# Side-chain changes in a minibinder against a DUF6916 protein

The site on this DUF6916 domain-containing protein from Alphaproteobacteria poses a mixed chemical problem. Its strands and loops place nonpolar side chains beside amides, charges and exposed backbone, so a binder has to cover greasy surface while giving new partners to the polar groups it shields from water.

Target sequence: MLLLKPEDFEAWVGKQVRVATIPHAVEVTLVEVKRANYVHDLRDPFSLFFESPLGVSLIDGNYEFDCGKGGPHVIAITQLKPQGDRRVYQAVFN

Starting binder, a helical design of 89 residues: SRKELEELVEKAFEYLREYMKVLRKIGDPEALELVREMERAVSEFIKEQKRIKDDEEFERFAERVLNQYNFYAAKYLKYLDEKEEEESQ

Predicted starting complex, target first:
Amino acid sequence: MLLLKPEDFEAWVGKQVRVATIPHAVEVTLVEVKRANYVHDLRDPFSLFFESPLGVSLIDGNYEFDCGKGGPHVIAITQLKPQGDRRVYQAVFN
Amino acid sequence: SRKELEELVEKAFEYLREYMKVLRKIGDPEALELVREMERAVSEFIKEQKRIKDDEEFERFAERVLNQYNFYAAKYLKYLDEKEEEESQ
């Protein structure tokens, strides 16, 4: 749906999430749903944070994620600085 | 409704332009590259929007616009966080 809510993703926290990539799907872990005060009032803004092992790398862009109520969803992510042996990604819903 | 989606799309463009305004004021090469990306995206969306007559097609278009708005919001916030961290060091 166009205006997803943080509640739509909370059941997936801590779980592996399939991401439709070519030639094969990869898995990442949804590690956090974080409510935030971004500049916009469409809905309650929030972020999703995902992690992957270093051997999995998703460049910034849109991917189909198999998580969230009514999924799968096309979600835009950016890759943040790695944390130790993990790659970290953020999806912003503003 | 189609009108509500049109208003949402226009608001997304408005906020992208506000991000660009802040980035232009900072003016470093990374900020200006992000402005160029955002300008191109908005320009292409406006051209595409003019061709869409069907309400279902417009709904799919609006979803793409909002996804790209979220993408650029994420890149904007990432850039600002990185710049603030550099200034604190």

All structures and binding effects here are computed, not measured, and may be mistaken. The binder meets the target mainly through helix 3, with further contacts from helix 1. Each variant is compared with the baseline, the best design up to that point. Target residues are always labelled as such, and all others belong to the binder.

## Asn70 to Ser

Asn70, on helix 3, rests against target Val92 and hydrogen bonds to the backbone of target Asn94, the last residue of that chain. The serine variant scores far below the baseline. It cannot be placed reliably on the target, so its contacts are unknown, but serine may be too short to reach the backbone partner.

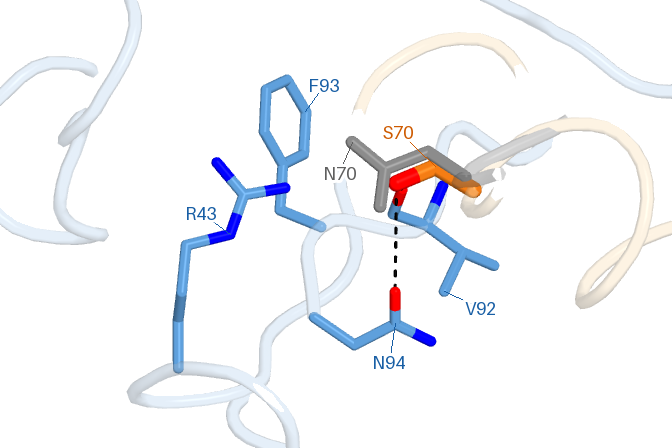
Asn70 to Ser, with the old side chain gray, the new one orange, and target Arg43, Val92, Phe93 and Asn94 blue. Throughout, dashed lines are the polar contacts of just the one model drawn; the text follows the consensus of the predictions, so the two can differ.

## Leu77 to Tyr

Two helical turns along, Leu77 lies against target Tyr38 and Val92. Computed binding goes down with tyrosine. No dependable bound arrangement emerges, and one possibility is that the long, rigid ring does not fit the space that leucine occupies.

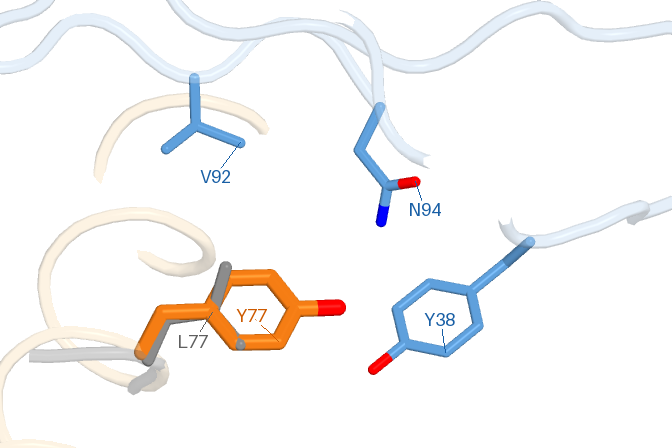
Leu77 to Tyr, beside target Tyr38, Val92 and Asn94.

## Ala74 to Gly

The methyl group of Ala74, on helix 3, contacts target Val92. Removing it is predicted to improve binding, and Gly74 enters the baseline. Glycine only grazes target Thr78 and Val92. Since it usually destabilizes a helix, the gain suggests a compensating steric benefit, perhaps a closer approach to the target's strands.

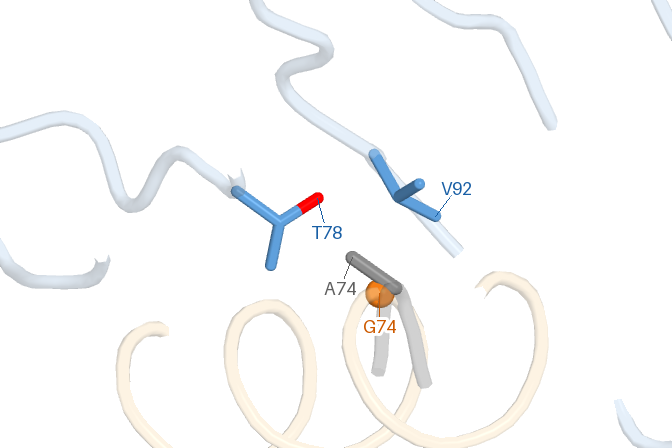
Ala74 to Gly, with target Thr78 and Val92.

## Asn67 to Ile and Lys78 to Arg

On helix 3, Asn67 hydrogen bonds to target Asn62 and the backbone of target Val74. Lys78 forms a salt bridge with target Asp60 and a hydrogen bond to the backbone of target Gln79. The double variant scores far above the baseline, and both changes are carried forward.

Ile67 sits against target Met1, Asn62 and Val74, and Glu63 also gains contact with target Met1. Arg78 keeps both of lysine's polar interactions while lying along target Thr78 and Leu80. The branched hydrocarbon and the broad guanidinium group probably cover more surface than their predecessors, but their contributions cannot be separated.

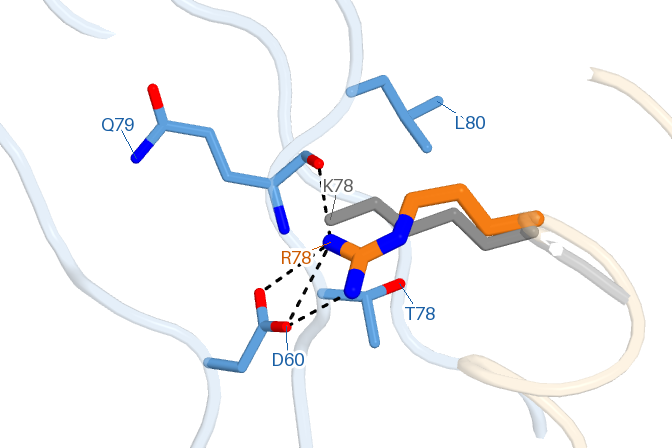
Lys78 to Arg, with target Asp60, Thr78, Gln79 and Leu80.

## Glu85 to Val

Near the end of helix 3, Glu85 forms a salt bridge with target Lys81. Valine leaves computed binding about the same and is not adopted. It has no lasting target contact, and Glu63 parts from target Met1. The salt bridge is probably worth little, as is common for ion pairs exposed to water.

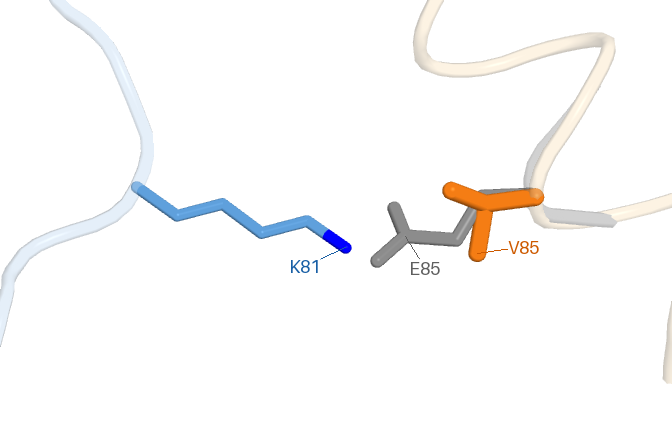
Glu85 to Val, with target Lys81.

## Phe71 to Leu

The ring of Phe71, on helix 3, covers target Asp60, Gly61 and Ala76. This variant scores level with the baseline, which keeps phenylalanine. Leucine still covers target Gly61 and Ala76, while Lys75 picks up target Asp60 and Glu63 loses target Met1. A sizeable nonpolar group seems sufficient here, even without aromaticity.

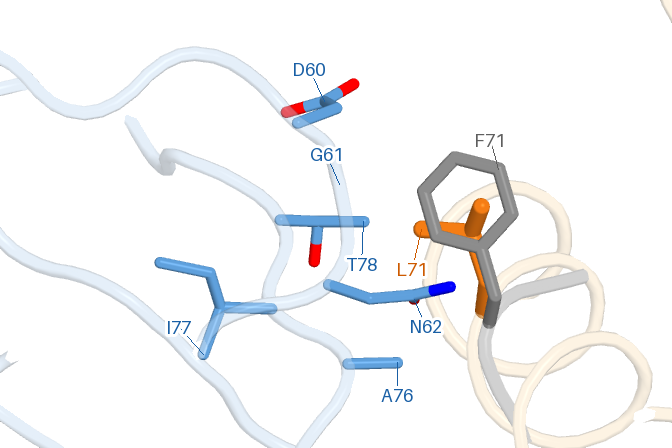
Phe71 to Leu, with target Asp60, Gly61, Asn62 and Ala76.

## Gly74 to Ile

Gly74 makes only glancing contact with target Thr78 and Val92. Isoleucine is predicted to impair binding severely, and the complex has no trustworthy geometry. Glycine outperforms both alanine and isoleucine, which suggests that the helix passes too close to the target here to accommodate bulk.

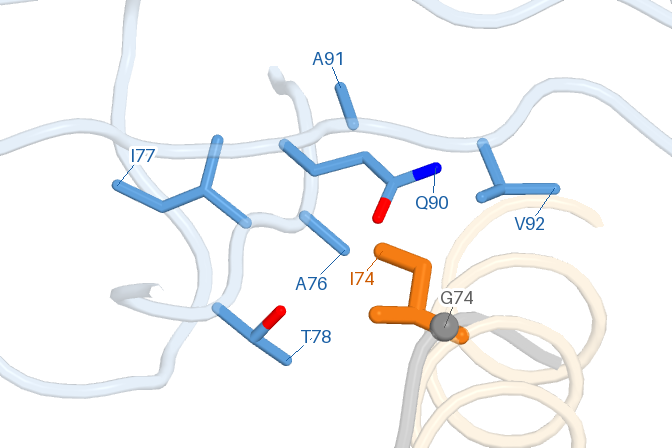
Gly74 to Ile, among target Ala76, Thr78, Gln90 and Val92.

## Tyr69 to Arg

Tyr69, on helix 3, leans on target Leu42 and Asn94. It hydrogen bonds to the backbones of target His40 and Asn94 and to the latter's side chain. The arginine variant is a better predicted binder and becomes the baseline.

Arg69 retains the packing and backbone hydrogen bond at target Asn94, and the binder shifts. Leu8 moves from target Leu42 to target Leu3, Tyr15 moves from target His40 to target Asn94, Ala73 reaches target Val92, and Lys11 leaves target Leu42. A positive charge may suit the target's terminal carboxylate, although the new seating could also explain the gain.

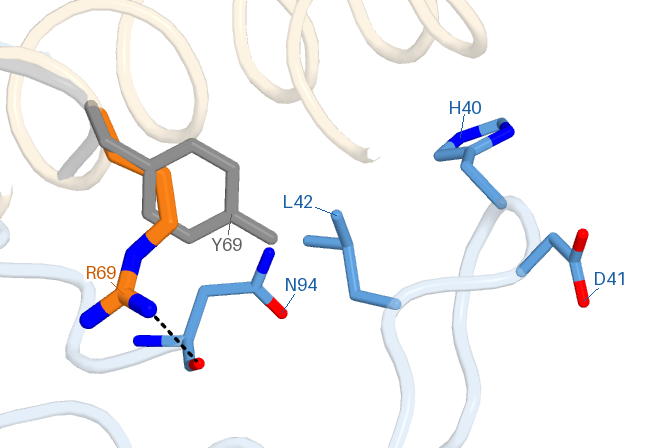
Tyr69 to Arg, with target His40, Asp41, Leu42 and Asn94.

## Tyr15 to Asp and Leu77 to Gln

Tyr15, on helix 1, now rests on target Asn94, and Leu77 on target Val39 and His40. Changing both makes no appreciable difference to predicted binding, and neither change is kept. Asp15 hydrogen bonds to target Asn94, Gln77 brushes target Gln90, and Asn70 loses a contact with target Phe93. Either the lost packing matters little or the effects offset each other.

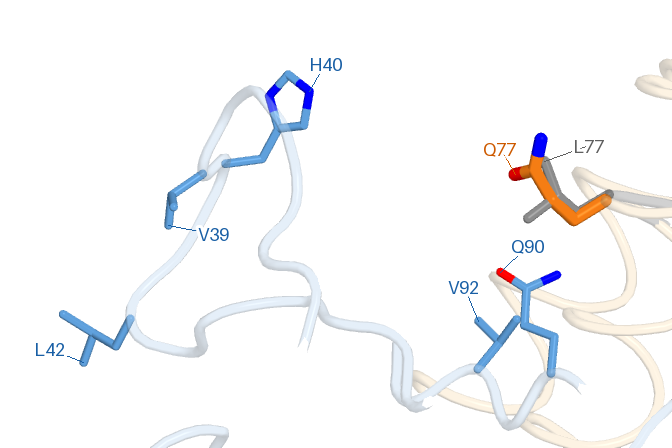
Leu77 to Gln, with target Val39, His40 and Gln90.

## Phe71 to Asn and Lys75 to Tyr

Phe71 lies over target Asp60, Gly61 and Ala76, whereas Lys75, a turn away, only skims target Asp60 and Thr78. Computed binding goes down sharply for the pair.

Asn71 keeps only target Ala76, and Tyr75 is as loosely engaged as lysine. The binder shifts, bringing Arg69 near the like charge of target Arg43. Arg78 loses its salt bridge, Gln68 its hydrogen bond to target Asn62, and Ala73 its contact with target Val92. New contacts from Leu8 to target Leu2 and from Arg78 to target Thr78 evidently do not compensate. Lost nonpolar cover at position 71 is a plausible cause, though neither change is tested alone.

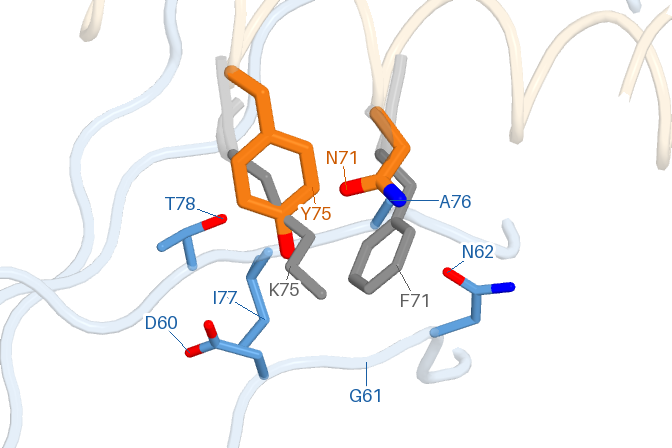
Phe71 to Asn and Lys75 to Tyr, with target Asp60, Gly61, Ala76 and Thr78.

## Tyr15 to Asp

Here Tyr15, whose ring contacts target Asn94, is changed by itself. The variant scores about even with the baseline and is set aside. Aspartate again hydrogen bonds to target Asn94, while Asn70 loses target Phe93. The ring appears dispensable, perhaps because a polar contact can stand in for it.

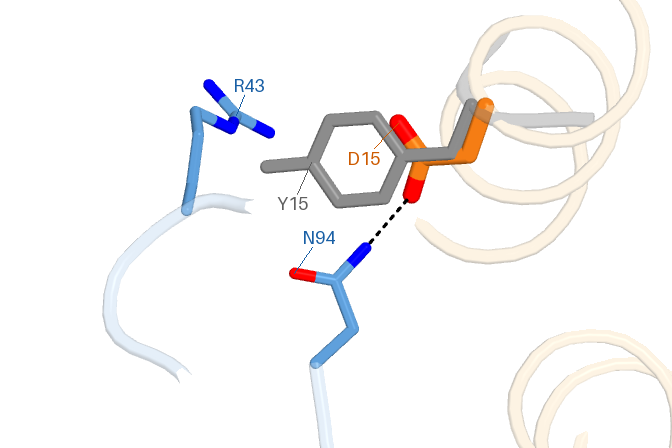
Tyr15 to Asp, with target Arg43 and Asn94.

## Leu77 to Gln

Leu77, which touches target Val39 and His40, is likewise changed alone. Predicted binding holds steady, and leucine stays. Gln77 only just reaches target Gln90, and Asn70 again loses target Phe93. With each change neutral separately, cancellation is an unlikely explanation for the earlier pairing with Asp15.

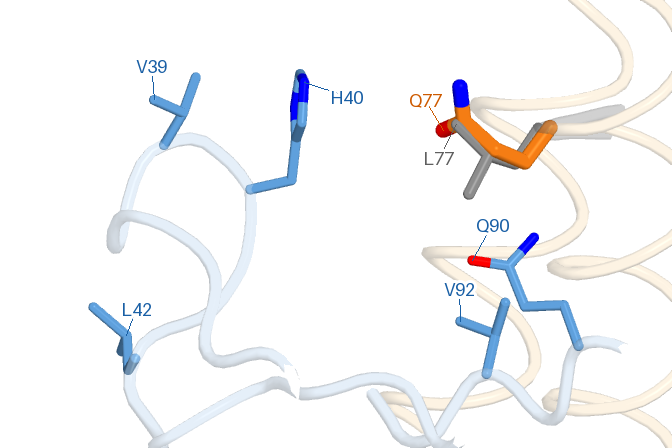
Leu77 to Gln, among target Val39, His40, Leu42, Gln90 and Val92.

## Tyr15 to Asp and Glu86 to Ala

Tyr15 contacts target Asn94, while Glu86, at the end of helix 3, has no regular partner on the target. The variant is neither a better nor a poorer predicted binder, so the baseline stands. Asp15 lightly touches target Arg43 and Asn94, Lys11 gains target Arg43, and Ala86 remains unengaged. Even the hydrogen bond from Asp15 therefore seems optional.

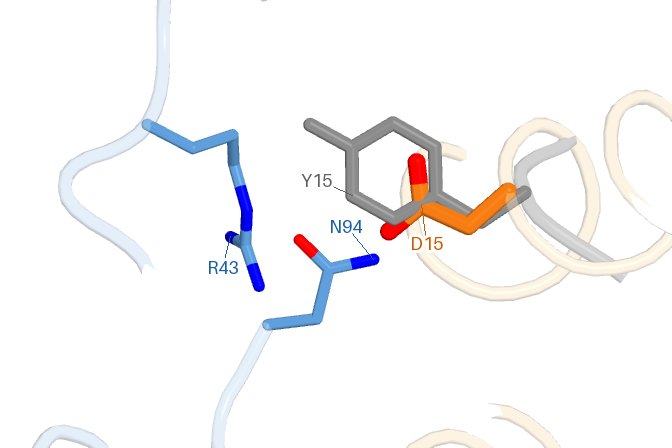
Tyr15 to Asp, near target Arg43 and Asn94.

## Asp81 to Arg

Asp81, on helix 3, hydrogen bonds to target His40. Reversing its charge leaves computed binding essentially unchanged, and aspartate is retained. Arg81 bonds to target Gln90 instead, and Leu8 loses target Leu3. Trading one peripheral hydrogen bond for another probably yields little net energy.

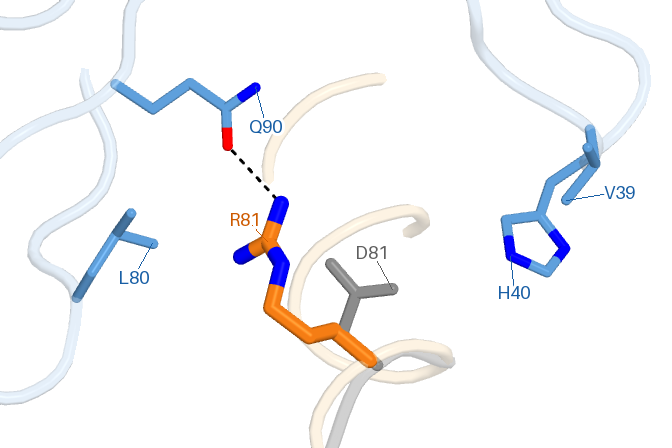
Asp81 to Arg, with target Val39, His40, Leu80 and Gln90.

## Leu77 to Gln and Asp81 to Arg

Both residues engage one loop, Leu77 at target Val39 and His40 and Asp81 at target His40. The combination scores on a par with the baseline and is not kept. Both new side chains hydrogen bond to target Gln90, Arg81 also meets target Leu80, and Leu8 loses target Leu3. This end of helix 3 apparently does equally well with either set of partners.

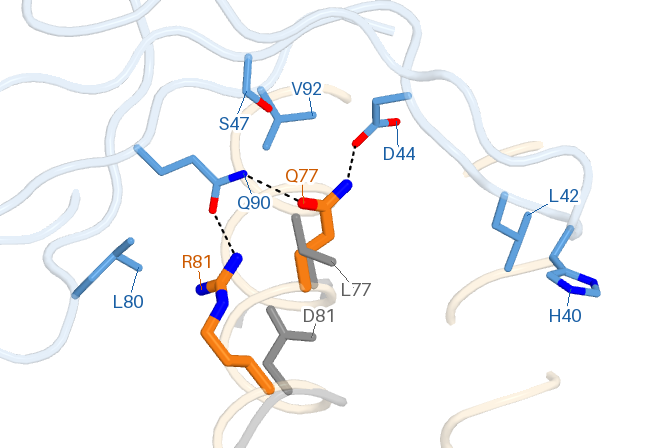
Leu77 to Gln and Asp81 to Arg, with target His40, Leu80 and Gln90.

## Glu4 to Ala

Glu4, early in helix 1, has no persistent target contact. Alanine is predicted to bind about as well and is not adopted. It too stays clear of the target, which likely explains the indifference.

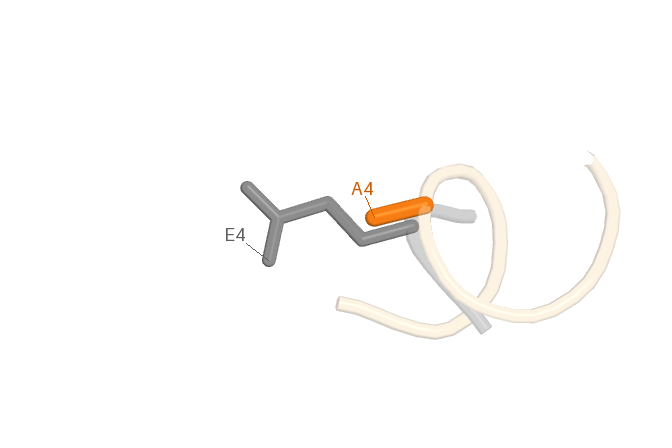
Glu4 to Ala, with no target residue near enough to be drawn.

## Ile67 to Thr and Ala73 to Tyr

Ile67 fits against target Asn62 and Val74, and Ala73, also on helix 3, against target Val92. This variant is a much poorer predicted binder. Thr67 makes only faint contact with target Asn62, Val74 and Ala76. Tyr73 presses on target Val92 and Asn94, and Tyr15 gains target Leu42. The smaller, polar threonine may give up useful packing, or tyrosine may crowd a close approach, and the pair does not distinguish these causes.

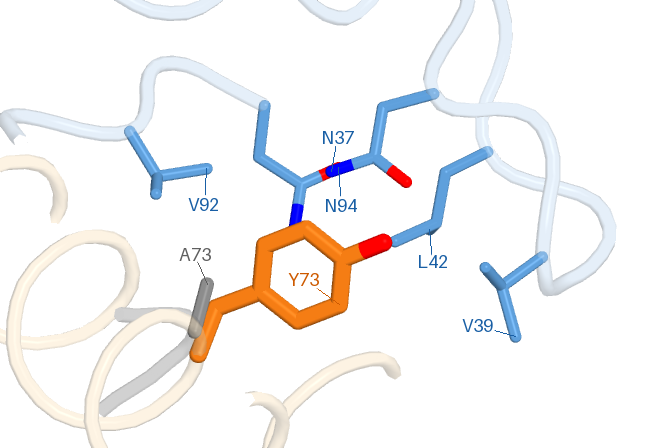
Ala73 to Tyr, with target Val39, Leu42, Val92 and Asn94.

## Lys11 to Ser

In the current baseline, Lys11 on helix 1 lacks a stable target partner. Computed binding stays about where it is with serine, and lysine remains. Ser11 finds no partner either, so length and charge seem to matter little here.

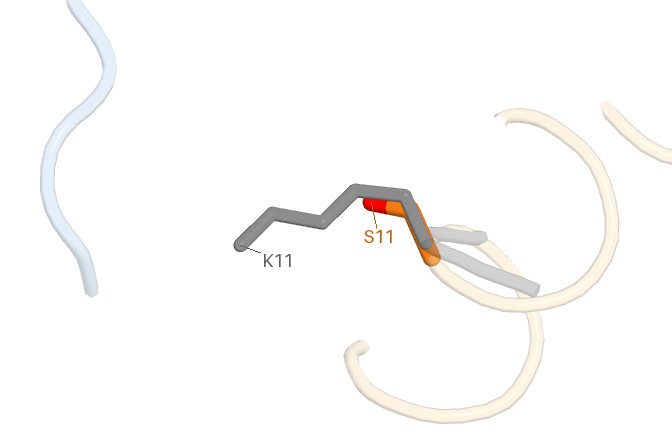
Lys11 to Ser, with no target residue within drawing range.

## Glu59 to Leu

Glu59, on helix 3, is in marginal contact with target Leu2. The variant scores much like the baseline and is not carried forward. Leu59 touches the same residue just as lightly, probably sitting too far away to bury its nonpolar surface.

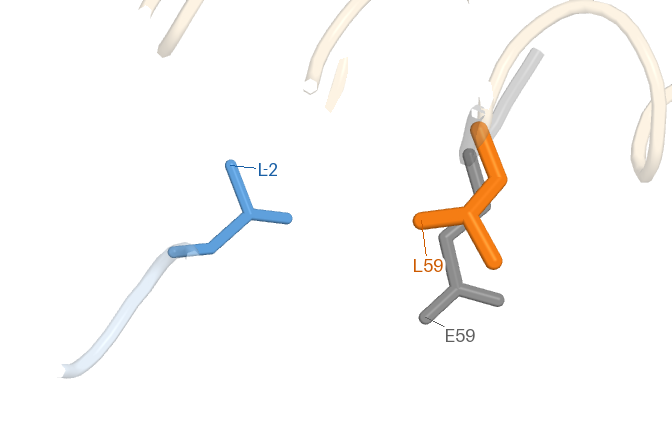
Glu59 to Leu, with target Leu2.

## The resulting design

The best design combines Asn67 to Ile, Tyr69 to Arg, Ala74 to Gly and Lys78 to Arg, all on helix 3. It scores far above the start, and its interface is predicted with confidence.

Final sequence: SRKELEELVEKAFEYLREYMKVLRKIGDPEALELVREMERAVSEFIKEQKRIKDDEEFERFAERVLIQRNFYAGKYLRYLDEKEEEESQ

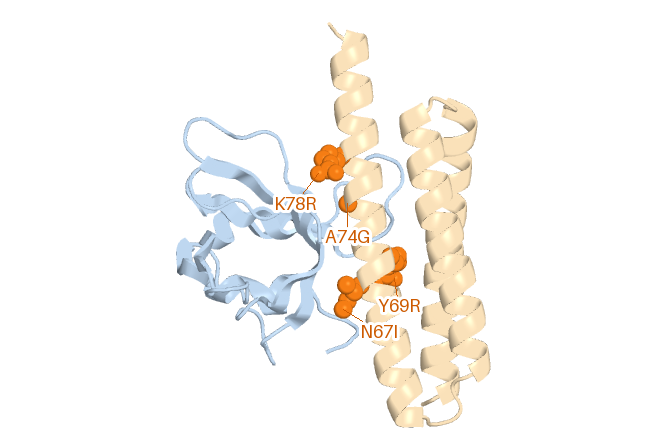
The final complex, with the target pale blue, the binder pale orange and the side chains that differ from the start as orange spheres.

## What this target wants from a binder

The predictions favor a helix lying close against the target's strands, with binder positions 67 to 78 carrying the interface. They favor Asn70 and Arg69 for hydrogen bonds to the backbone of target Asn94, glycine at 74 opposite target Thr78 and Val92, and phenylalanine or leucine at 71 over target Gly61 and Ala76. Nonpolar Ile67 at target Val74 and long, cationic Arg78 at target Asp60 are supported as a pair.

The changes tried at positions 4, 11, 15, 59, 81, 85 and 86 have little predicted effect, and position 77 accepts leucine or glutamine. The predictions argue against serine at 70, bulk at 74 and, at least in the starting design, tyrosine at 77. They also disfavor Asn71 with Tyr75 and Thr67 with Tyr73, two combinations that replace a nonpolar contact with a smaller polar residue while adding a large ring nearby.